# Mutations at an antibody interface with Group-specific protein

The surface of Group-specific protein covered by this antibody Fv centres on a helix near the start of the chain, with exposed proline, tyrosine and isoleucine side chains. Neighbouring strands and a loop add histidines and charged residues. All structures and binding effects described here are computed, not measured.

Target sequence, possibly one domain of the protein: MYWQQKIPYLIGRPIGISFINGQGTSGVLCSAHDGQLYVYEYLYQAQFAMKHYDYRQIQDIHAFPNCPHQNPLY

Starting Fv: VH: EVQLQQSGTVLARPGASVKMSCKASGYNFGGYLIHWVKQRPGQGLEWIGTIARGIDFISYNQKFKGKAKLTAVTSASTAYMEVSSLTNEDSAVYYCTRAKIGGGPGLDYWGQGTSVTVSS VL: DVLMTQTPLSLPVSLGDQASISCRSSQSIYDEDILNQLEWYLQKPGQSPKLLIYKVSNRYSGVPDRFSGSGSGTDFTLKISRVEAEDLGVYYCFQSTNGSTFGGGTKLEIK

Predicted structure:
């Protein structure tokens, strides 16, 4: 799959995941093995969970962009 | 000190297979991809494929699918490449080199190369 | 498959000259998530290649500032502001945005 080629570049980064069923999620891509992506996701309050997603359910993955206008303005 | 130590020179007959090794030391092997690169005498660099067992990642140059097989043993910090059905066109120096998983400066350390000569 | 075409194939120079080496891809190597994964390598006779530039324009540790890289999309350039004897050899570009592909090489040699 095209998106799998990006895995080595996106390990350790916050990503968005789109699923074949049209849903999505986001979190930090921590690892990938055994046909699964392991994503550290925010749930609520101060709670995070490691979730895993089967490659066959995934349509694409994307890195989060930097915030616009993060450079100093004068 | 980061090192990639490759196995020694191979003299092989046409039709045989050769399996060469690339032993890593001085860094966390599981945090890196291993790339394999071919260079025929007097010619340029040609990418063969890459492997990272820690993330179940493997990718081949289409030209080398079925010709080269990449494997690795993380506990031994060693990557392997097997080249099958050897012909004269497979006579080359084969390099291993690493790239950091999660992005980094590229192919920053290279092995010394394994010379393969295929003769009739 | 992405082809990488380097020009010139051979670049004769005098020491102290500026040198410019071009690398052009058959299709864009830009990706919105990983940008342009383009690198430059120098291989001296009898040696393994050495990394000079990564992600188009970043010098690898220990690489002199007379080396600079630029470009985007399909067009990339390596410049050497003042060629020294230690800079002679064959230069390769390498893209890893879409598959992985080396350019054909450019030999930097004395006139």
């Amino acid at each position: 799959m095209y998106w799998q080629q990006k895995i080595p570049y996106l390990i350790g980064r916050p990503i968005g995941i789109s699923f074949i069923n049209g849903q999505g999620t986001s979190g930090v891509l921590c690892s990938a093995h055994d046909g699964q992506l392991y994503v550290y996701e925010y749930l609520y309050q101060a709670q995070f969970a490691m979730k895993h997603y089967d490659y066959r359910q995934i349509q694409d993955i994307h890195a989060f962009p930097n915030c616009p206008h993060q450079n100093p303005l004068y | 000190e980061v090192q990639l130590q490759q196995s020694g020179t191979v003299l092989a007959r046409p039709g045989a297979s050769v399996k060469m090794s690339c032993k890593a030391s001085g860094y966390n092997f599981g945090g890196y991809l291993i790339h394999w690169v071919k260079q025929r005498p007097g010619q340029g660099l040609e990418w063969i494929g890459t492997i990272a067992r820690g993330i179940d990642f493997i990718s081949y140059n289409q030209k080398f699918k079925g010709k080269a097989k990449l494997t690795a043993v993380t506990s031994a910090s060693t990557a392997y490449m097997e080249v099958s059905s050897l012909t004269n066109e497979d006579s080359a120096v084969y390099y291993c080199t690493r790239a950091k998983i999660g992005g980094g400066p590229g192919l920053d350390y290279w092995g010394q190369g394994t010379s393969v000569t295929v003769s009739s | 498959d992405v082809l990488m075409t380097q020009t010139p194939l051979s670049l004769p120079v005098s020491l102290g000259d500026q040198a410019s080496i071009s690398c052009r891809s058959s299709q864009s190597i830009y990706d919105e998530d990983i940008l342009n994964q383009l690198e430059w390598y120098l291989q001296k006779p009898g040696q393994s290649p050495k990394l000079l530039i990564y992600k188009v324009s970043n010098r690898y540790s220990g690489v002199p500032d007379r080396f600079s890289g630029s470009g985007s999309g399909t067009d990339f350039t390596l410049k050497i502001s003042r060629v020294e004897a230690e800079d002679l050899g064959v230069y390769y570009c390498f893209q890893s945005t879409n598959g992985s592909t080396f350019g054909g090489g450019t030999k930097l040699e004395i006139k």

Numbering is sequential along each chain, and antibody residues are marked heavy or light. Initially, heavy Leu33, Ile55 and Phe57 gather around target Pro8, while light Ile34 and Gln37 meet target Tyr9. Light Asp33 reaches target Lys6, His62 and Ala63. Each candidate is compared with its parent, the best design up to that point.

## 1. Heavy 99 and light 37

For glutamate in place of heavy Ala99 and leucine in place of light Gln37, the predicted binding outlook is positive. In CDR-H3, alanine has no steady target contact, whereas glutamate lies against target Tyr9 and hydrogen-bonds to it. The CDR-L1 leucine retains contact with that tyrosine. Light Ser96 loses its hydrogen bonding to target Tyr9, and the light Asp33 backbone gains a bond to target Arg13.

A polar partner and a nonpolar neighbour plausibly suit tyrosine's hydroxyl and ring, although neither mutation is isolated. Both are carried forward.

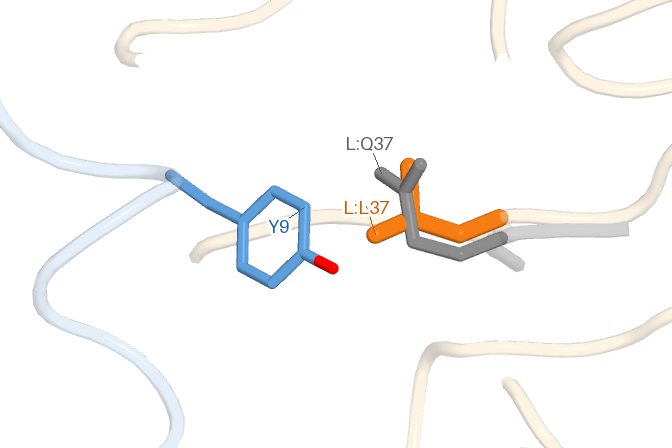
Leucine (orange) in place of light Gln37 (gray), with target Tyr9 (blue). In every panel, a dashed line is a polar contact in that particular model; the description keeps to bonds found in a majority of the models.

## 2. Heavy 103

Proline in place of heavy Gly103, when introduced into the parent, leaves predicted binding about where it was. This CDR-H3 position trades a glancing contact with target Pro8 for an equally faint one with Ile11, so the added ring apparently buries little surface. The parent is retained.

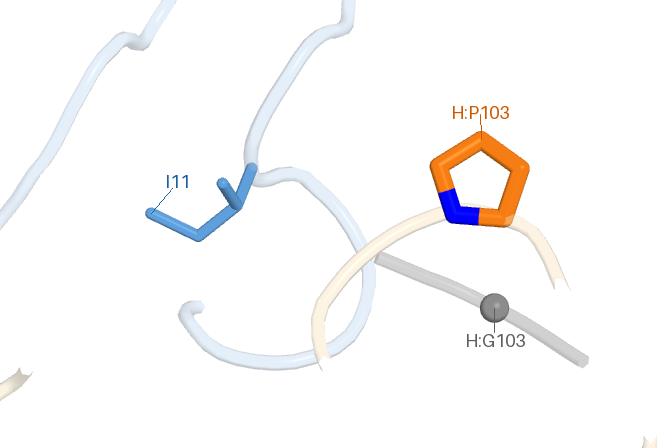
Proline in place of heavy Gly103, with target Ile11.

## 3. Heavy 55

Tryptophan in place of heavy Ile55 severely compromises predicted affinity. The CDR-H2 isoleucine rests against target Pro8 and Ile11, whereas the candidate cannot be placed reliably. The bulky indole may be too large for this hydrophobic patch, and it is not kept.

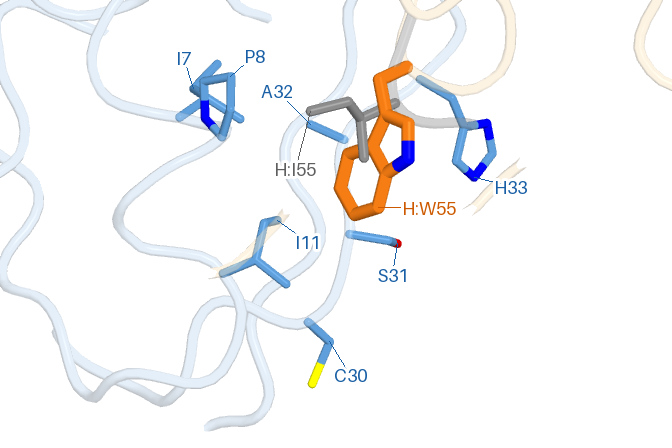
Tryptophan in place of heavy Ile55, with target residues including Pro8, Ile11 and Ala32.

## 4. Heavy 54 and 55

With glutamate in place of heavy Gly54 and tryptophan in place of heavy Ile55, the computed binding outlook is strongly negative. The parent's glycine only grazes target Ala32, beside the isoleucine's patch, and the candidate has no dependable bound arrangement. Tryptophan alone already produces a large loss, so the glutamate's effect is unknown. Both are dropped.

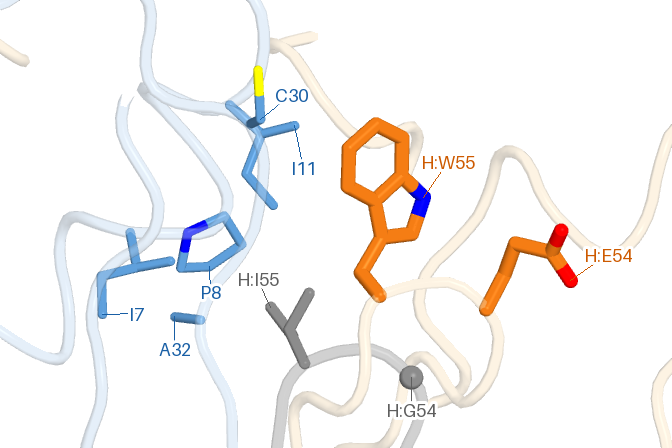
Glutamate and tryptophan in place of heavy Gly54 and Ile55, with target Pro8, Ile11 and Ala32.

## 5. Heavy 55 and 99

Glutamine in place of heavy Ile55 and tryptophan in place of heavy Glu99 shift the parent's predicted binding very unfavorably. They remove a nonpolar partner of target Pro8 and Ile11 and the carboxylate bonded to target Tyr9. Either loss could matter, but the modelled complex is too uncertain to show new contacts. The parent stands.

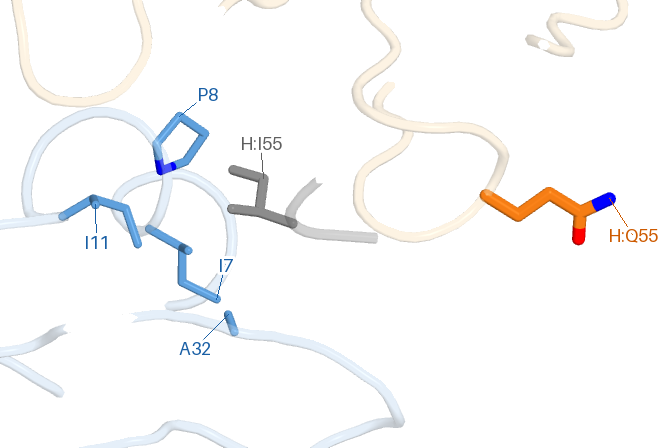
Glutamine in place of heavy Ile55, overlaid on the parent's pose, with target Ile7, Pro8, Ile11 and Ala32.

## 6. Heavy 101 and light 98

Leucine in place of heavy Ile101, together with tyrosine in place of light Asn98, boosts predicted affinity. In CDR-H3, isoleucine contacts target Ile11, while leucine spans both Pro8 and Ile11. In CDR-L3, tyrosine settles against target Tyr2, which asparagine only brushes. Light Asp33 also gains packing against target Lys6 and loses its backbone bond to Arg13.

Fuller nonpolar contact may explain the gain, though the credit cannot be divided. Both mutations enter the parent.

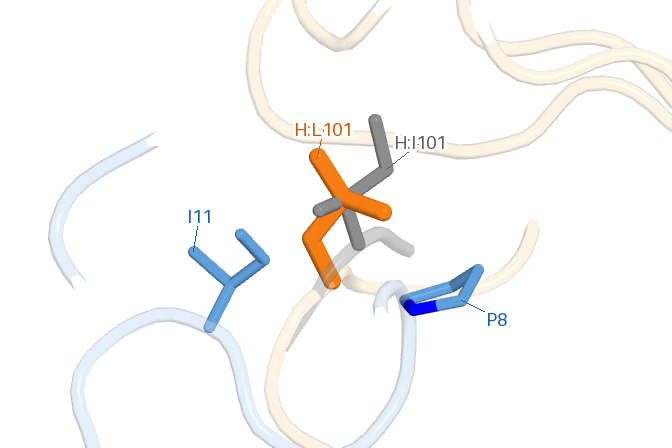
Leucine in place of heavy Ile101, with target Pro8 and Ile11.

## 7. Light 33

For threonine in place of light Asp33, the modelled binding outlook is negative. The CDR-L1 aspartate forms a salt bridge with target Lys6 and hydrogen bonds to His62 and the Ala63 backbone. Threonine touches these residues and target Leu10 but makes none of those bonds. Packing appears to be an inadequate substitute for the carboxylate, and aspartate stays.

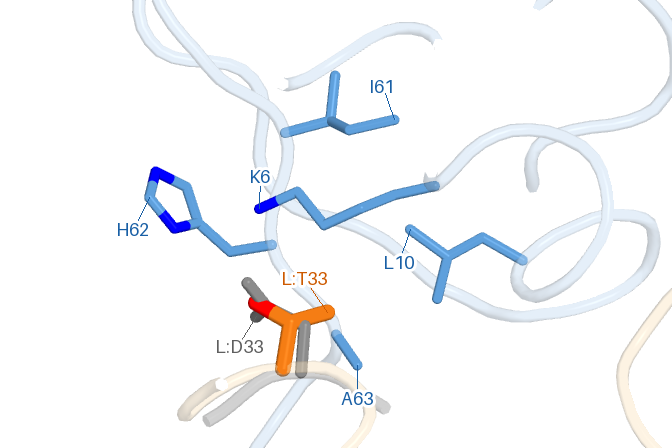
Threonine in place of light Asp33, with target Lys6, Leu10, His62 and Ala63.

## 8. Light 31 and 33

Glutamate in place of light Asp31 and methionine in place of light Asp33, added to the parent, shift predicted binding sharply downward. Light Asp31 is only marginally in contact with target Tyr2 and Lys6, while methionine cannot reproduce the salt bridge of light Asp33. That loss is a plausible contributor, but the mutations are not separated and the new geometry is unresolved. Neither is kept.

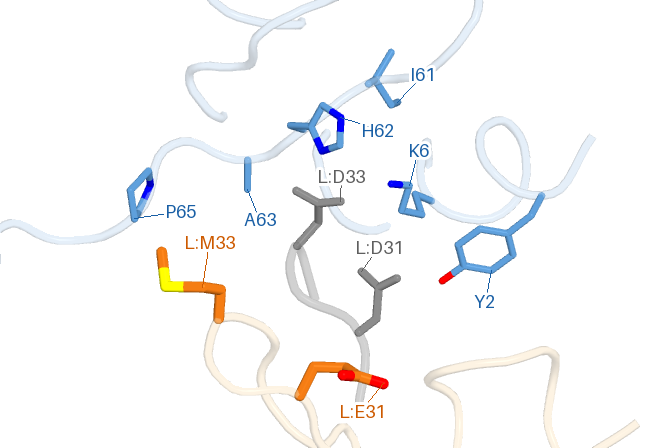
Glutamate and methionine in place of light Asp31 and Asp33, overlaid on the parent's pose, with target Tyr2, Lys6 and His62.

## 9. Heavy 55 and light 31

Glutamine in place of heavy Ile55, with serine in place of light Asp31, greatly compromises predicted affinity. No trustworthy placement emerges. A polar amide may be poorly suited to the surface that isoleucine covers, formed by target Pro8, Ile11 and Ala32. Removing a negative charge near target Lys6 could also contribute. The parent is unchanged.

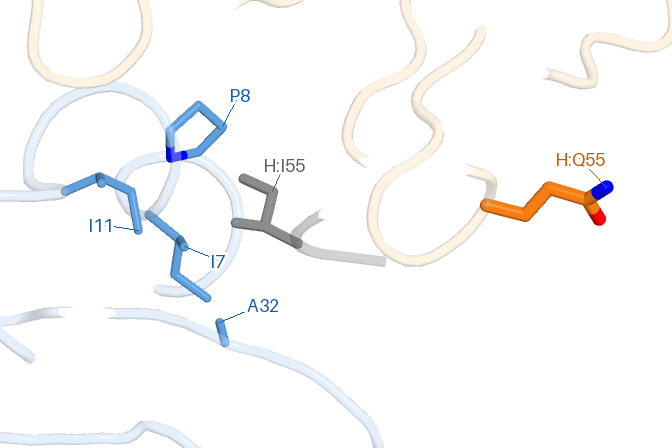
Glutamine in place of heavy Ile55, overlaid on the parent's pose, with target Ile7, Pro8, Ile11 and Ala32.

## 10. Heavy 33

With glutamate in place of heavy Leu33, the predicted binding outlook is strongly negative. This CDR-H1 position still contacts target Pro8, but heavy Glu99 loses its hydrogen bond and packing with target Tyr9, and light Asp33 loses packing against target Lys6. Burying a charge against proline is probably costly, and the new carboxylate may also repel heavy Glu99. Leucine stays.

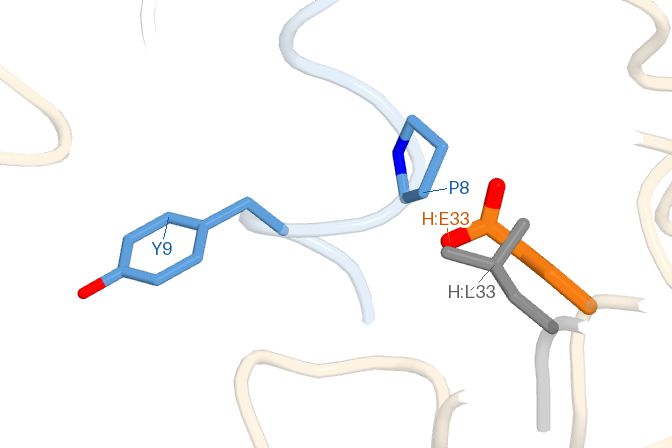
Glutamate in place of heavy Leu33, with target Pro8 and Tyr9.

## 11. Light 100

Glycine in place of light Ser100, when introduced into the parent, favorably shifts predicted binding. Neither residue makes steady contact with the target, so contacts do not explain the gain. Glycine might let CDR-L3 adopt a more suitable backbone shape. The mutation is carried forward.

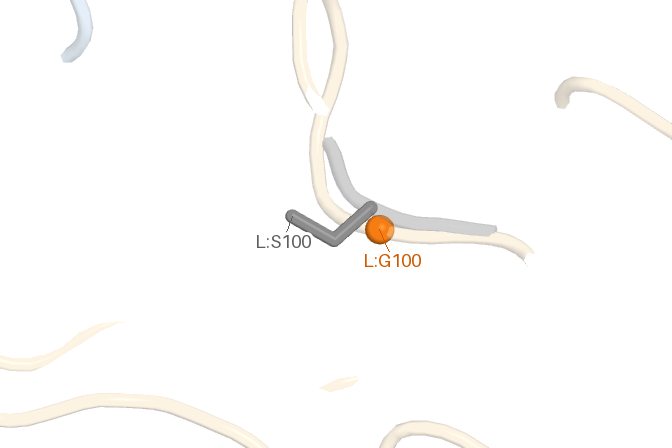
Glycine in place of light Ser100, with no target residue near enough to draw.

## 12. Heavy 55 and 56

Leucine in place of heavy Ile55 and lysine in place of heavy Asp56 severely compromise computed affinity. Leucine preserves the contacts with target Pro8, Ile11 and Ala32. Lysine turns a close approach of like charges into a salt bridge with target Asp34, but gives up the aspartate's hydrogen bond to that residue's backbone and its packing against target His33.

The lost contacts may outweigh the charge pairing, or leucine's shape may fit less well. Neither mutation is adopted.

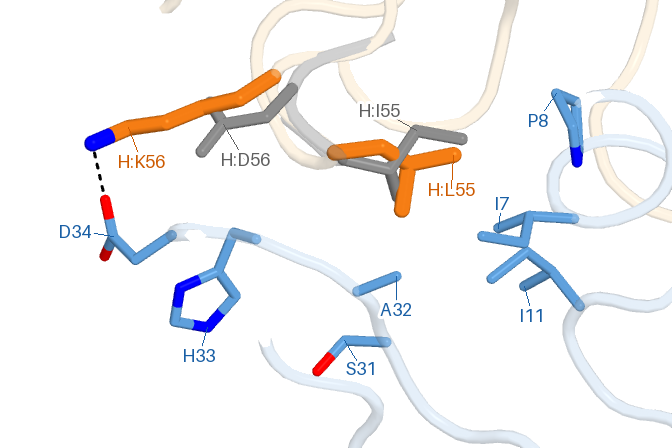
Leucine and lysine in place of heavy Ile55 and Asp56, with target Pro8, Ile11, His33 and Asp34.

## 13. Heavy 56 and light 33

For glutamate in place of heavy Asp56 and valine in place of light Asp33, the expected binding outlook is strongly negative. Glutamate keeps the same contacts with target His33 and Asp34. Valine exchanges the polar network at target Lys6, His62 and Ala63 for contact with Leu10 and a bond from its own backbone to Arg13. This suggests, without proving, that valine is the larger liability. The parent stands.

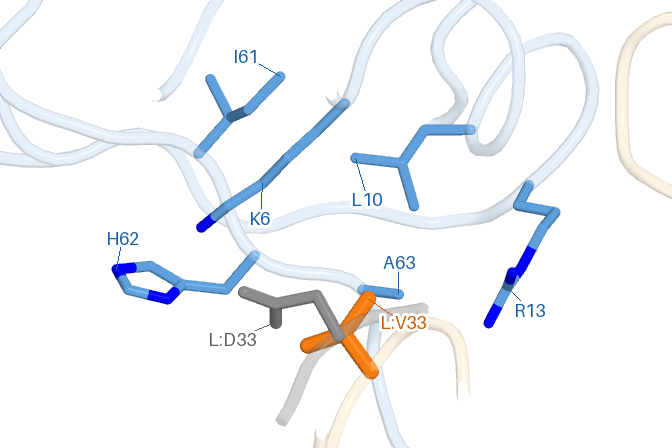
Valine in place of light Asp33, with target Lys6, Leu10, Arg13 and His62.

## 14. Heavy 101 and light 96

Valine in place of heavy Leu101 and tyrosine in place of light Ser96 shift the parent's modelled binding very unfavorably. The shorter valine holds target Ile11 but no longer reaches Pro8. The CDR-L3 tyrosine lies against target Tyr9, which serine only skims. Lost reach or crowding by the new ring could be responsible, and both mutations are dropped.

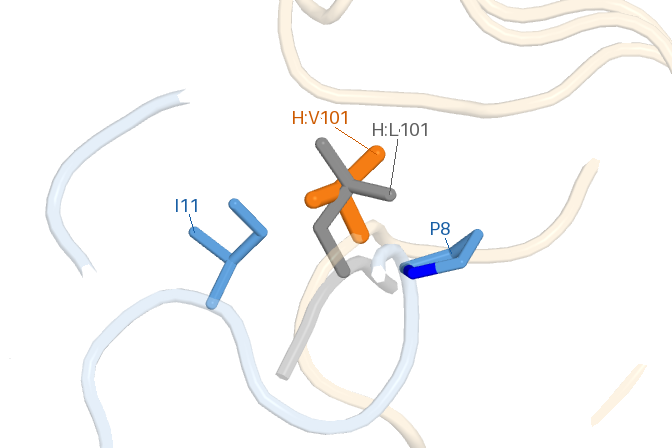
Valine in place of heavy Leu101, with target Pro8 and Ile11.

## 15. Heavy 103 and light 33

Leucine in place of heavy Gly103, with isoleucine in place of light Asp33, greatly compromises predicted affinity. Leucine rests against target Tyr9 and Arg13, where glycine merely grazes Pro8 and Tyr9. Isoleucine contacts target Leu10, His62 and Ala63 without the aspartate's polar bonds. Light Asp31 takes up a salt bridge with target Lys6, but the new contacts apparently do not compensate. The parent is retained.

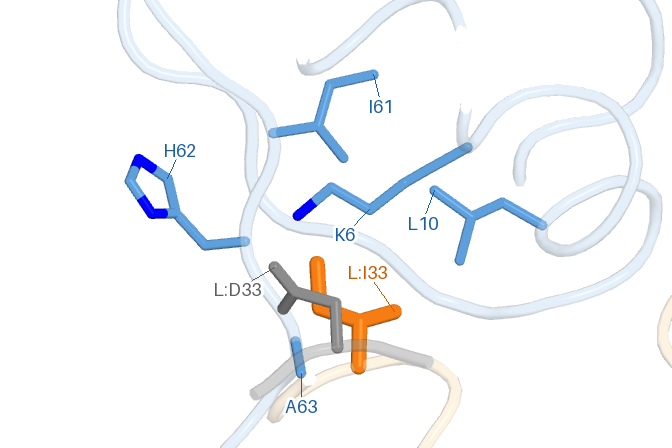
Isoleucine in place of light Asp33, with target Lys6, Leu10, His62 and Ala63.

## 16. Heavy 56 and 99

With histidine in place of heavy Asp56 and methionine in place of heavy Glu99, the computed binding outlook is strongly negative. Histidine stays against target His33 but loses the bond to the Asp34 backbone. Methionine scarcely reaches target Tyr9, although the light Ser96 backbone regains a bond there. The lost side-chain hydrogen bonds may outweigh any relief of repulsion at target Asp34. Neither mutation is kept.

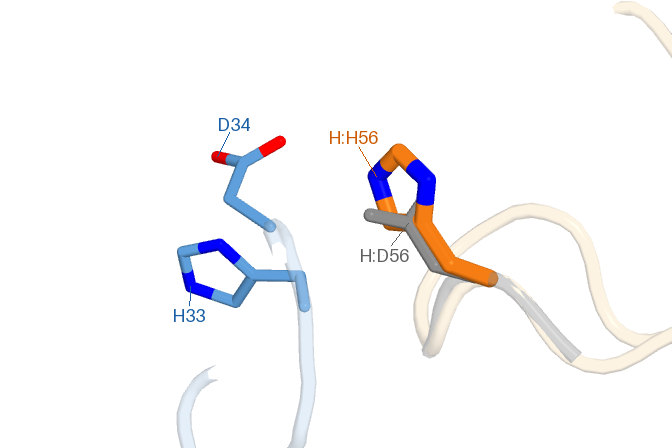
Histidine in place of heavy Asp56, with target His33 and Asp34.

## 17. Heavy 33 and light 33

Tryptophan in place of heavy Leu33 and serine in place of light Asp33, added to the parent, shift predicted binding sharply downward. Tryptophan extends the contact from target Pro8 to Tyr9, perhaps displacing heavy Glu99, which loses its hold on that tyrosine as the light Ser96 backbone bonds to it. Serine contacts target Ala63 and keeps the bond to its backbone, but loses Lys6 and His62. Either disruption could explain the result, and the parent stands.

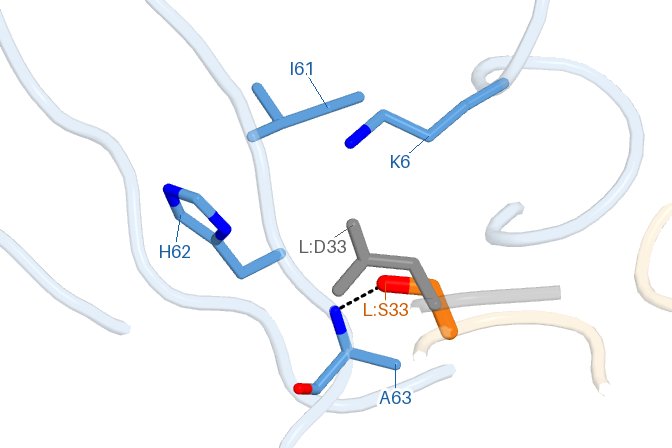
Serine in place of light Asp33, with target Lys6, His62 and Ala63.

## The resulting design and what the predictions favor

The best design is candidate 11, which carries heavy Glu99 and Leu101 with light Leu37, Tyr98 and Gly100. Its predicted binding is far better than that of the starting Fv, and its interface is modelled with moderate confidence.

Final Fv: VH: EVQLQQSGTVLARPGASVKMSCKASGYNFGGYLIHWVKQRPGQGLEWIGTIARGIDFISYNQKFKGKAKLTAVTSASTAYMEVSSLTNEDSAVYYCTREKLGGGPGLDYWGQGTSVTVSS VL: DVLMTQTPLSLPVSLGDQASISCRSSQSIYDEDILNLLEWYLQKPGQSPKLLIYKVSNRYSGVPDRFSGSGSGTDFTLKISRVEAEDLGVYYCFQSTYGGTFGGGTKLEIK

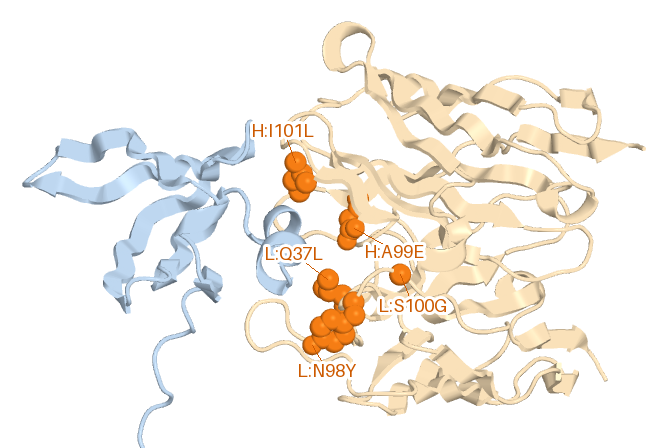
The final complex, with the target pale blue, the antibody pale orange and side chains that differ from the start as orange spheres.

Around target Pro8 and Ile11, the predictions favor medium-sized aliphatic side chains: heavy Leu33, Ile55 and Leu101. At target Tyr9, they favor a hydrogen-bond acceptor, heavy Glu99, paired with nonpolar light Leu37. Heavy Phe57, the heavy Gly102 backbone and light Ile34 also contact this helix but are untested.

Beyond that core, the predictions favor aspartate at light 33, facing target Lys6, His62 and Ala63. Aspartate also appears preferable at heavy 56, bonded to the target Asp34 backbone, although that evidence comes only from paired mutations. Light Tyr98 and Gly100 belong to the favored design without steady target contacts in its final model.

The predictions argue against negative charge at heavy 33, great bulk at heavy 55 and, less directly, a polar side chain at heavy 55. They also discourage trading an established network of polar bonds for extra packing or a new salt bridge.